Client: What surface does the binder cover on this bacteriocin immunity protein from Schleiferilactobacillus harbinensis?

Target: MERKELIDLLKQMQFNQPNEKSMIDESIAALTAGNNVHQVLMNLGLQLNKLAVSRKISPEGLKLYMRLIKANQPTRSEAFGLSTLSWFPK

Starting binder, a 69-residue minibinder: SSSEEEEEEVVEELMTRAVDRLAKEKVRRNGLSEEQLFYIKQVFSAFLEQEMEEGSIEEAIEELEEALQ

Here is the predicted structure of the unmutated complex.
């Protein structure tokens, strides 16, 4: 997923929970500042996963999580060299 | 056995079946790995448990299905 498309997606989604809003706003700021897209997506996915397993995730948060999993799949190189790394390495 | 234990077993079975079906569907539709299936099942189960605090298992499954559209 391209940087612009990801920023547009995050801005379009509406989150009622303050913790989710904060995560999204921070991710948008990082993308806008030029931070690495893959790293921003990995960090956001980790945060959403923690919310989900803590039973604190909203339906919109879950929707975003599933889209990030689809969009940020490991490349063949990453899968080969880092095949034991999950989406959530810690 | 008590009816409370039987009711809990029925709810757990319904939850397990819904999670398995929906997680496998998402993995298949998006080309995800078996390892991702494991984590997605955990996420879906946690979501259903969260939603059942305020509703029925049927309502929780509907919320999950809607979130997955």
């Amino acid at each position: 997923m391209e940087r612009k498309e990801l920023i547009d997606l995050l801005k379009q989604m509406q989150f009622n929970q303050p913790n989710e809003k904060s995560m999204i706003d921070e991710s948008i700021a990082a993308l806008t500042a030029g931070n690495n897209v893959h790293q921003v997506l990995m960090n956001l996915g980790l945060q959403l996963n923690k919310l989900a397993v803590s039973r604190k995730i909203s339906p919109e948060g879950l929707k975003l999580y599933m889209r990030l999993i689809k969009a940020n799949q490991p490349t063949r190189s990453e899968a080969f060299g880092l095949s034991t790394l999950s989406w959530f390495p810690k | 056995s008590s009816s409370e234990e039987e009711e809990e077993e029925v709810v757990e079975e319904l939850m397990t079946r819904a999670v398995d079906r929906l997680a496998k569907e998402k993995v298949r539709r998006n080309g995800l790995s078996e390892e991702q299936l494991f984590y997605i099942k955990q996420v879906f189960s946690a979501f259903l448990e969260q939603e059942m605090e305020e509703g029925s298992i049927e309502e929780a499954i509907e919320e999950l299905e809607e979130a997955l559209q």

Consultant: A mostly helical face, where nonpolar L62, Y65, M66 and I69 lie between loops bearing R55 and Q73. The binder's second helix runs across it, flanked by the other two. All structures and outcomes here are computed predictions, with nothing measured.

Client: With the starting binder as the parent sequence, how does L32M+A46G+L68Q stack up?

Consultant: Behind it in predicted binding. In the parent, L32 rests on the target's I69 and Q73, A46 on its R55, and L68 on its M66. The mutant has no reliable pose. Glycine can loosen a helix and glutamine is a polar partner for methionine, but the edits cannot be judged separately.

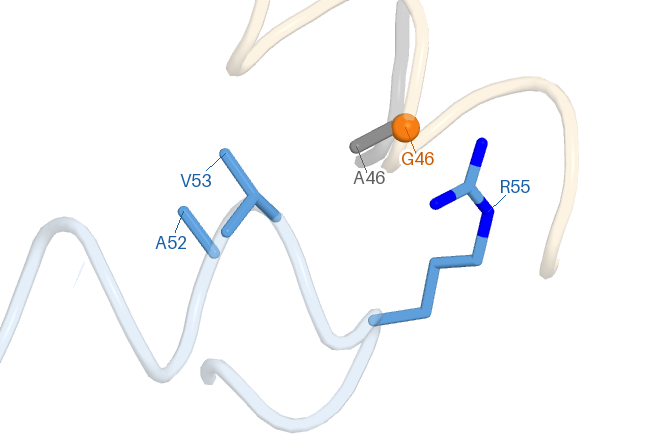
A46G overlaid on the parent's pose near target A52, V53 and R55, with the old side chain gray, the new one orange and target residues blue. Only one of the repeated predictions is pictured each time, with dashes for its possible hydrogen bonds; the discussion ignores those that don't recur across predictions.

Client: Is E63I an improvement?

Consultant: No, a predicted step backward. Binder E63 only grazes the target's P59, and the mutant cannot be placed with confidence. So slight a contact does not explain the loss.

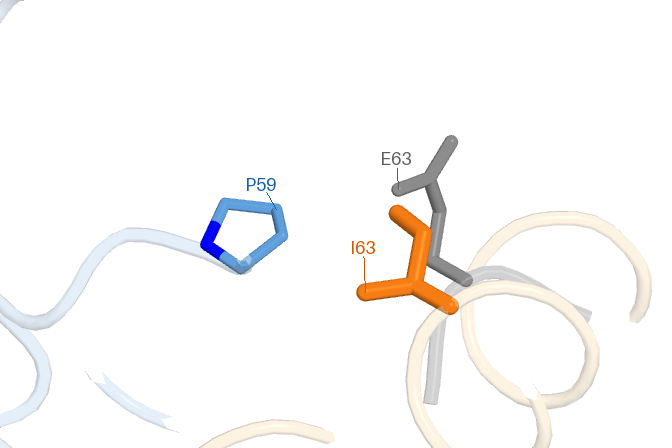
E63I overlaid on the parent's pose, beside target P59.

Client: Would K26L+L32Y+F47M+Q50N bind better or worse?

Consultant: Worse, as modelled, with no dependable pose. The parent's K26 meets target M66, L32 meets I69 and Q73, and F47 covers P59 and L62. Its Q50 hydrogen-bonds to the target backbone at K56 and I57. The shorter asparagine may not reach that far, though any of these edits could be responsible.

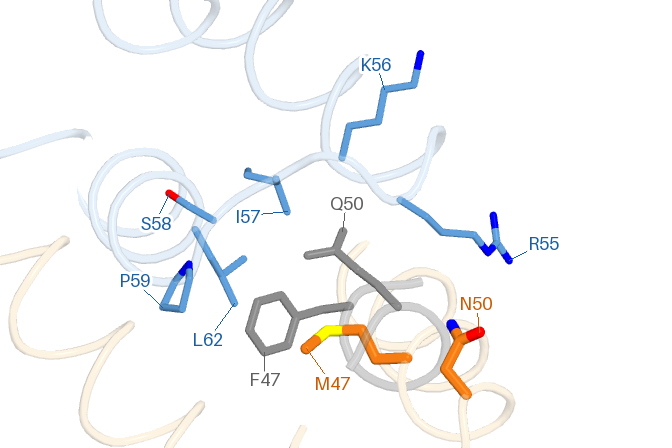
Q50N and F47M overlaid on the parent's pose, by target R55 through P59 and L62.

Client: What does K26M+Q36L+E49D do to the complex?

Consultant: It is predicted to strengthen it, so this becomes the parent sequence. Binder M26 keeps the contact with target M66 without lysine's charge, and D49 keeps the salt bridge to R55. Where Q36 only brushed the target, L36 settles against Q73 and P74. The binder's S33 also gains a backbone hydrogen bond with Q73, and its Y39 reaches A79 and S83. Added nonpolar packing plausibly helps, but no edit is isolated.

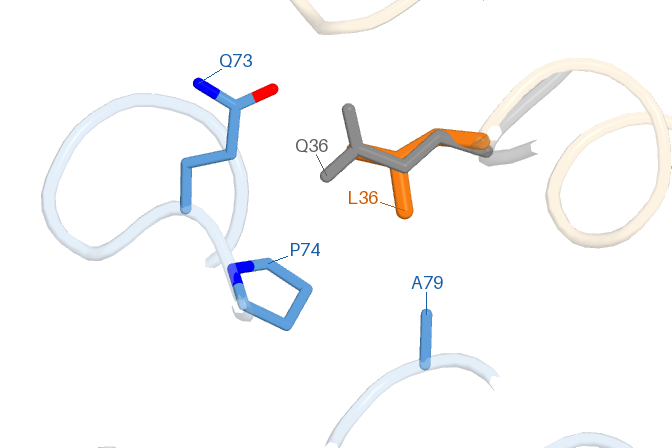
Q36L near target Q73, P74 and A79, with the old binder overlaid on the new pose.

Client: How does Y39M compare with that parent?

Consultant: It comes out ahead in the predictions and is carried forward. The tyrosine lay against target A79 and S83. Methionine keeps A79, adds I69 and L82, and has a backbone hydrogen bond with S83. A flexible nonpolar chain probably fits among these residues better than a rigid ring.

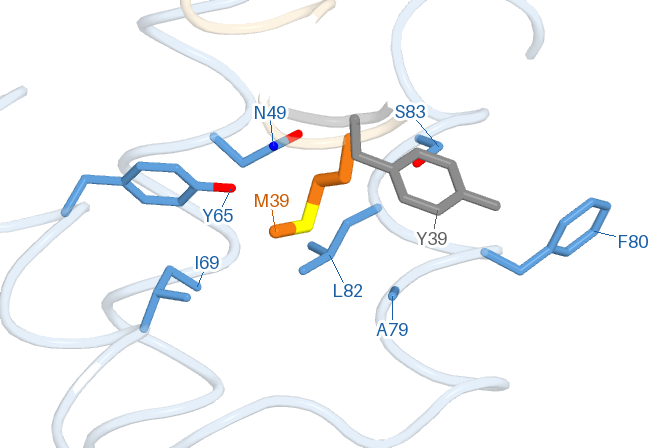
Y39M among target residues including Y65, I69, A79, L82 and S83.

Client: Does F38P+F44Q+A67M improve on it?

Consultant: No, predicted binding is far worse, and no trustworthy pose emerges. In the parent, F38 leans on target S83 and W87, F44 on M66, and A67 skims P59, L62 and K63. Losing both aromatic rings or crowding the alanine's space might matter, but the cause is unresolved.

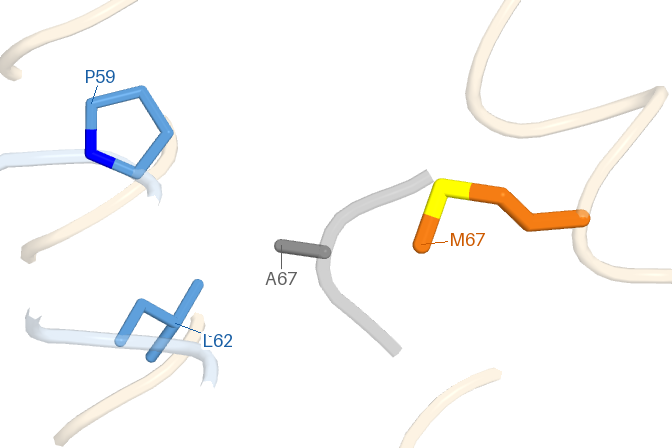
A67M overlaid on the parent's pose, near target P59 and L62.

Client: Is S2P+R29E better or worse?

Consultant: Better, by prediction, and both edits stay. Neither position holds a steady target contact before or after. Elsewhere, binder M26 gains target K70, L36 gains A79, and M39 trades A79 for Y65. Binder N30 loses a hydrogen bond to K70, and I40 loses M66. Any benefit seems indirect, and these contacts do not settle why.

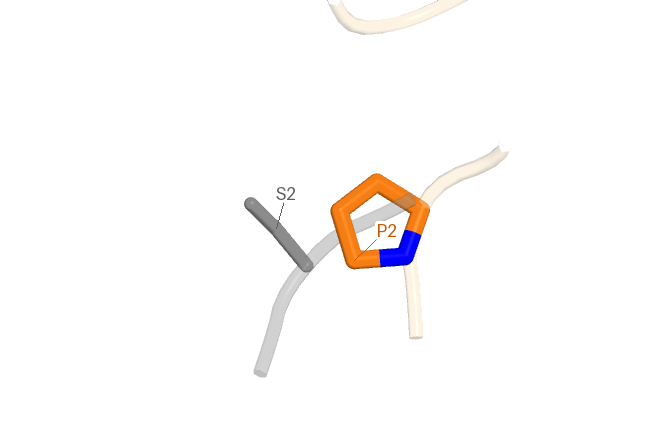
S2P, with no target residue close enough to draw.

Client: What effect does L32V+L36K+F44Y have?

Consultant: It greatly weakens the modelled complex, and the pose shifts. Binder L32 sat on target I69 and Q73, whereas the shorter valine hardly reaches I69. K36 gives up leucine's packing on P74 and A79, meeting Q73 and hydrogen-bonding to the N72 backbone instead. Y44 still touches M66. The binder's E35 also loses its salt bridge to R76, and its M39 leaves L82. The new hydrogen bond seems a poor exchange for all that.

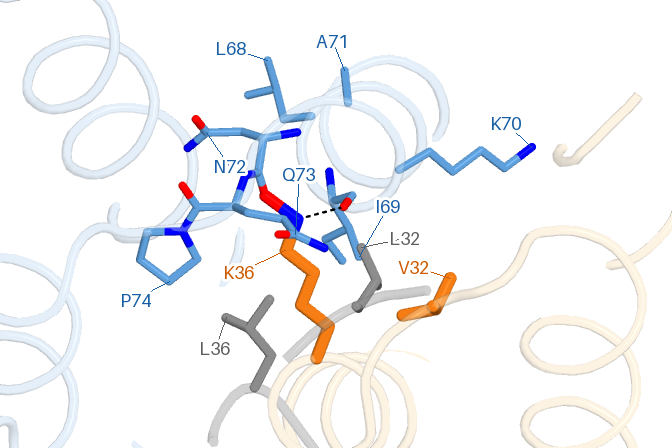
L36K and L32V beside the target stretch from L68 to P74.

Client: Where does Q69W stand against the parent sequence?

Consultant: Behind it, as computed. The binder's terminal Q69 had a backbone hydrogen bond with target K63, while tryptophan finds no steady partner. Binder A67 gains L62, but E35 loses its salt bridge to R76. The large ring apparently adds no packing to offset those losses.

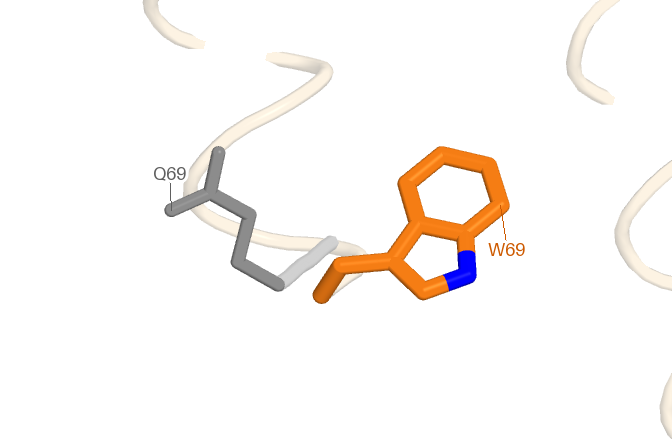
Q69W, with no target residue near enough to show.

Client: Is L36F+F38E+A46G+E63Q a step forward?

Consultant: No, a large predicted step back. Binder position 36 loses target P74 and A79, position 38 loses W87, and position 63 loses its faint touch on P59. A46 rested on target V53 and R55, while glycine only skims A52 and R55. Binder M39 also leaves Y65. Lost packing along the second helix probably outweighs the gains, binder M26 on I69 and A67 on L62.

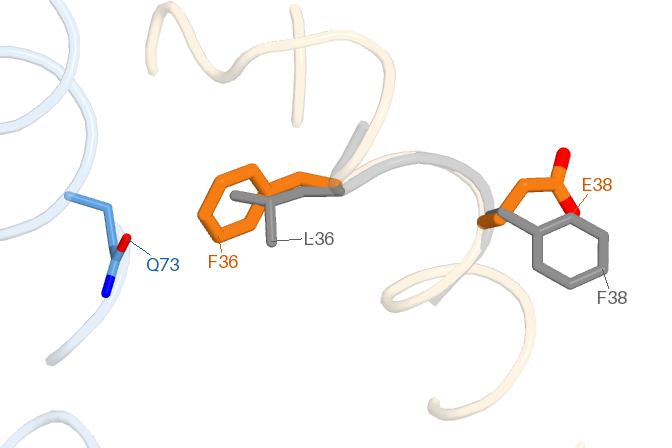
L36F and F38E with target Q73, the old binder overlaid on the new pose.

Client: Would F38P+E62A bind more or less tightly?

Consultant: Neither; it is expected to bind about the same, so the parent stays. Proline gives up F38's contact with target W87 and just brushes S83. Binder position 62 has no steady contact either way. New packing of binder M26 on I69, Q42 on V53 and A67 on L62 may compensate. The ring at 38 thus looks dispensable, and proline alone is unlikely to explain the earlier F38P+F44Q+A67M result.

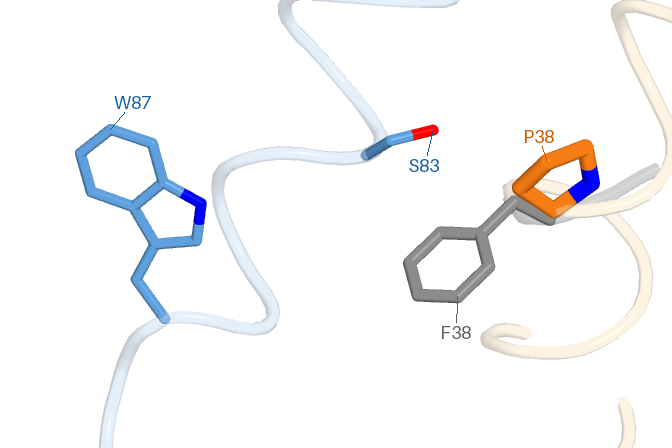
F38P near target S83 and W87.

Client: What does S1N+Q42R+I57L do to binding?

Consultant: Nothing notable in the prediction, and it is not kept. Binder positions 1 and 57 have no lasting target contact. Q42 hydrogen-bonded to target S86, whereas arginine lies against V53 and S86. Binder E35 trades packing on R76 for A79 and a backbone hydrogen bond with S83, and N30 gains one with Q73. The exchanges seem to balance.

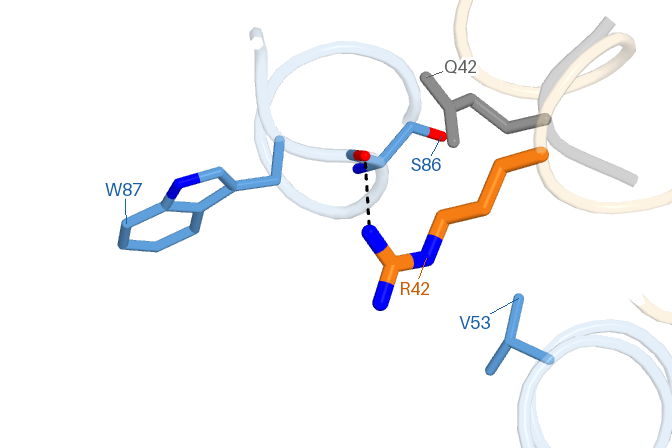
Q42R with target V53, S86 and W87.

Client: How does L32V+E35Q measure up?

Consultant: Far behind in predicted binding, without a credible pose. Valine shortens the side chain that lay on target I69 and Q73, and glutamine removes the charge that paired with R76. Both mutants carrying L32V fare very poorly, which casts suspicion on it, though it never appears alone.

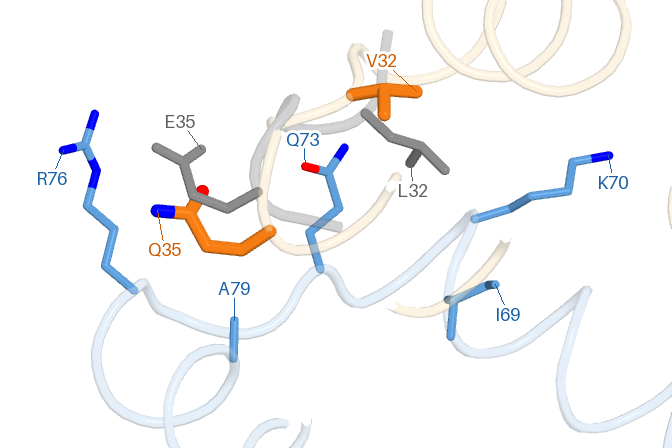
E35Q and L32V near target I69, K70, Q73, R76 and A79.

Client: Does Q50E improve matters?

Consultant: No, it is predicted to be far worse. Glutamate still lies against target R55 but loses the packing on K56 and the hydrogen bonds to the K56 and I57 backbone. Glutamine's amide can donate to backbone carbonyls and a carboxylate cannot, which is the likely reason. Binder Q42 also loses its bond to S86, and a new salt bridge from binder E53 to R55 does not make up the deficit.

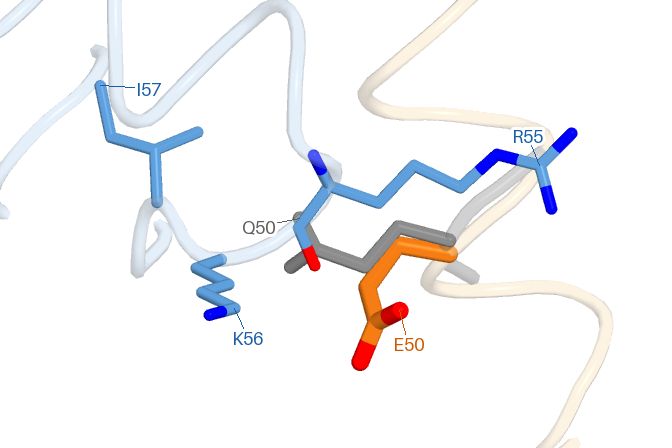
Q50E beside target R55, K56 and I57.

Client: Would M15K+Q42R+E63I+L68V bind better or worse?

Consultant: Better, as modelled, making it the parent sequence. Binder R42 now hydrogen-bonds to the target's S86 backbone and lies along S86 and W87. I63 sits on P59, which glutamate only grazed. V68 keeps leucine's contact with M66, and position 15 still has no steady partner. Binder N30 and E35 gain backbone hydrogen bonds with Q73 and S83, though E35 stops packing on R76. E63I alone scored poorly and Q42R appeared in a neutral mutant, so context probably matters and no single edit earns the credit.

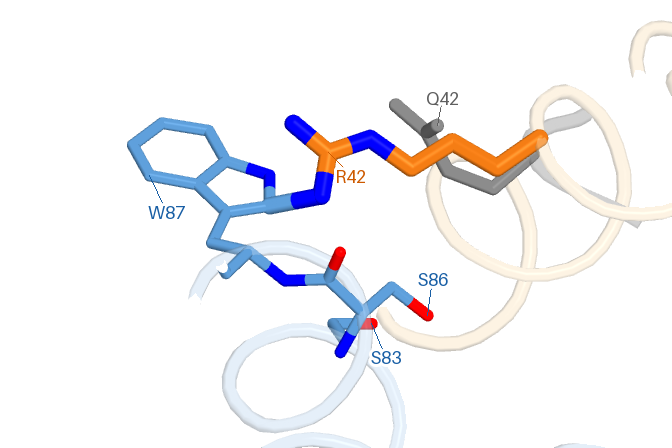
Q42R with target S83, S86 and W87.

Client: What does Q50V+V68Y do to that complex?

Consultant: It weakens it, according to the predictions. Binder V50 touches target R55, but its side chain cannot hydrogen-bond to the K56 and I57 backbone. Y68 keeps M66 and adds a backbone hydrogen bond with K70. Packing shifts elsewhere too, with binder F47 leaving I57 and M39 trading Y65 for N49. Losing the amide is a plausible cause, consistent with Q50E.

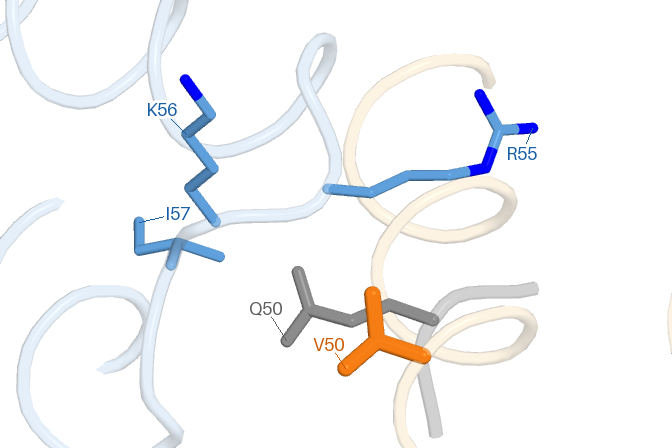
Q50V beside target R55, K56 and I57.

Client: How does S3N stack up?

Consultant: Roughly level in predicted binding, so the parent stays. Neither side chain holds a target contact, and binder A46 slips off V53 at no evident cost.

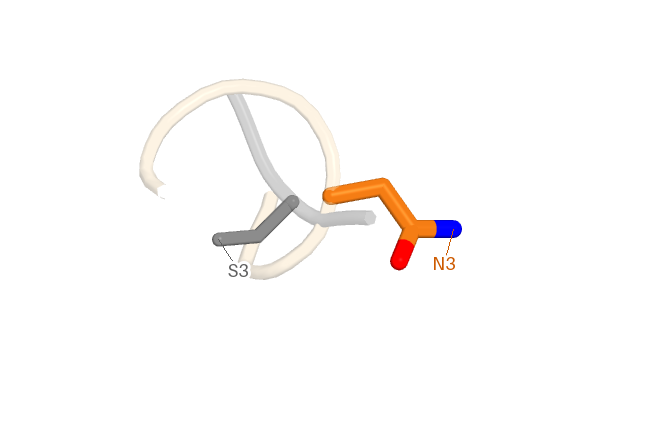
S3N, with no target residue within drawing range.

Client: Which design is best overall?

Consultant: The one carrying S2P+M15K+K26M+R29E+Q36L+Y39M+Q42R+E49D+E63I+L68V. It is predicted to bind far better than the starting binder, with a confidently modelled interface.

Final binder: SPSEEEEEEVVEELKTRAVDRLAKEMVRENGLSEELLFMIKRVFSAFLDQEMEEGSIEEAIEILEEAVQ

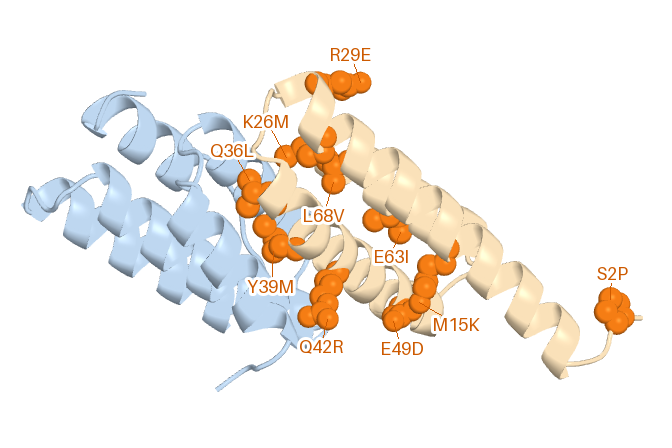
The whole final complex, target pale blue and binder pale orange, with side chains that differ from the start as orange spheres.

Client: What does this target want from a binder?

Consultant: The predictions favor nonpolar packing across the site and precise polar contacts at its edges. The clearest single-edit evidence supports binder M39, by target Y65 and L82, and binder Q50, bonding to the K56 and I57 backbone.

With less direct support, they favor binder leucines at 32, against I69 and Q73, and at 36, against P74 and A79. Binder M26, F44 and V68 surround target M66, F47 covers I57, P59 and L62, and I63 adds to the cover on P59. Small nonpolar side chains at binder 43, 46 and 67 meet A52, V53 and L62. At the edges, an acid at binder 49 pairs with R55, and arginine at 42 lies along S86 and W87.

Avoid replacing the binder's Q50 or putting tryptophan at its end. Be wary of valine at 32, lysine or phenylalanine at 36, glutamine at 35 and glycine at 46, though these are predicted to hurt only as parts of combined edits.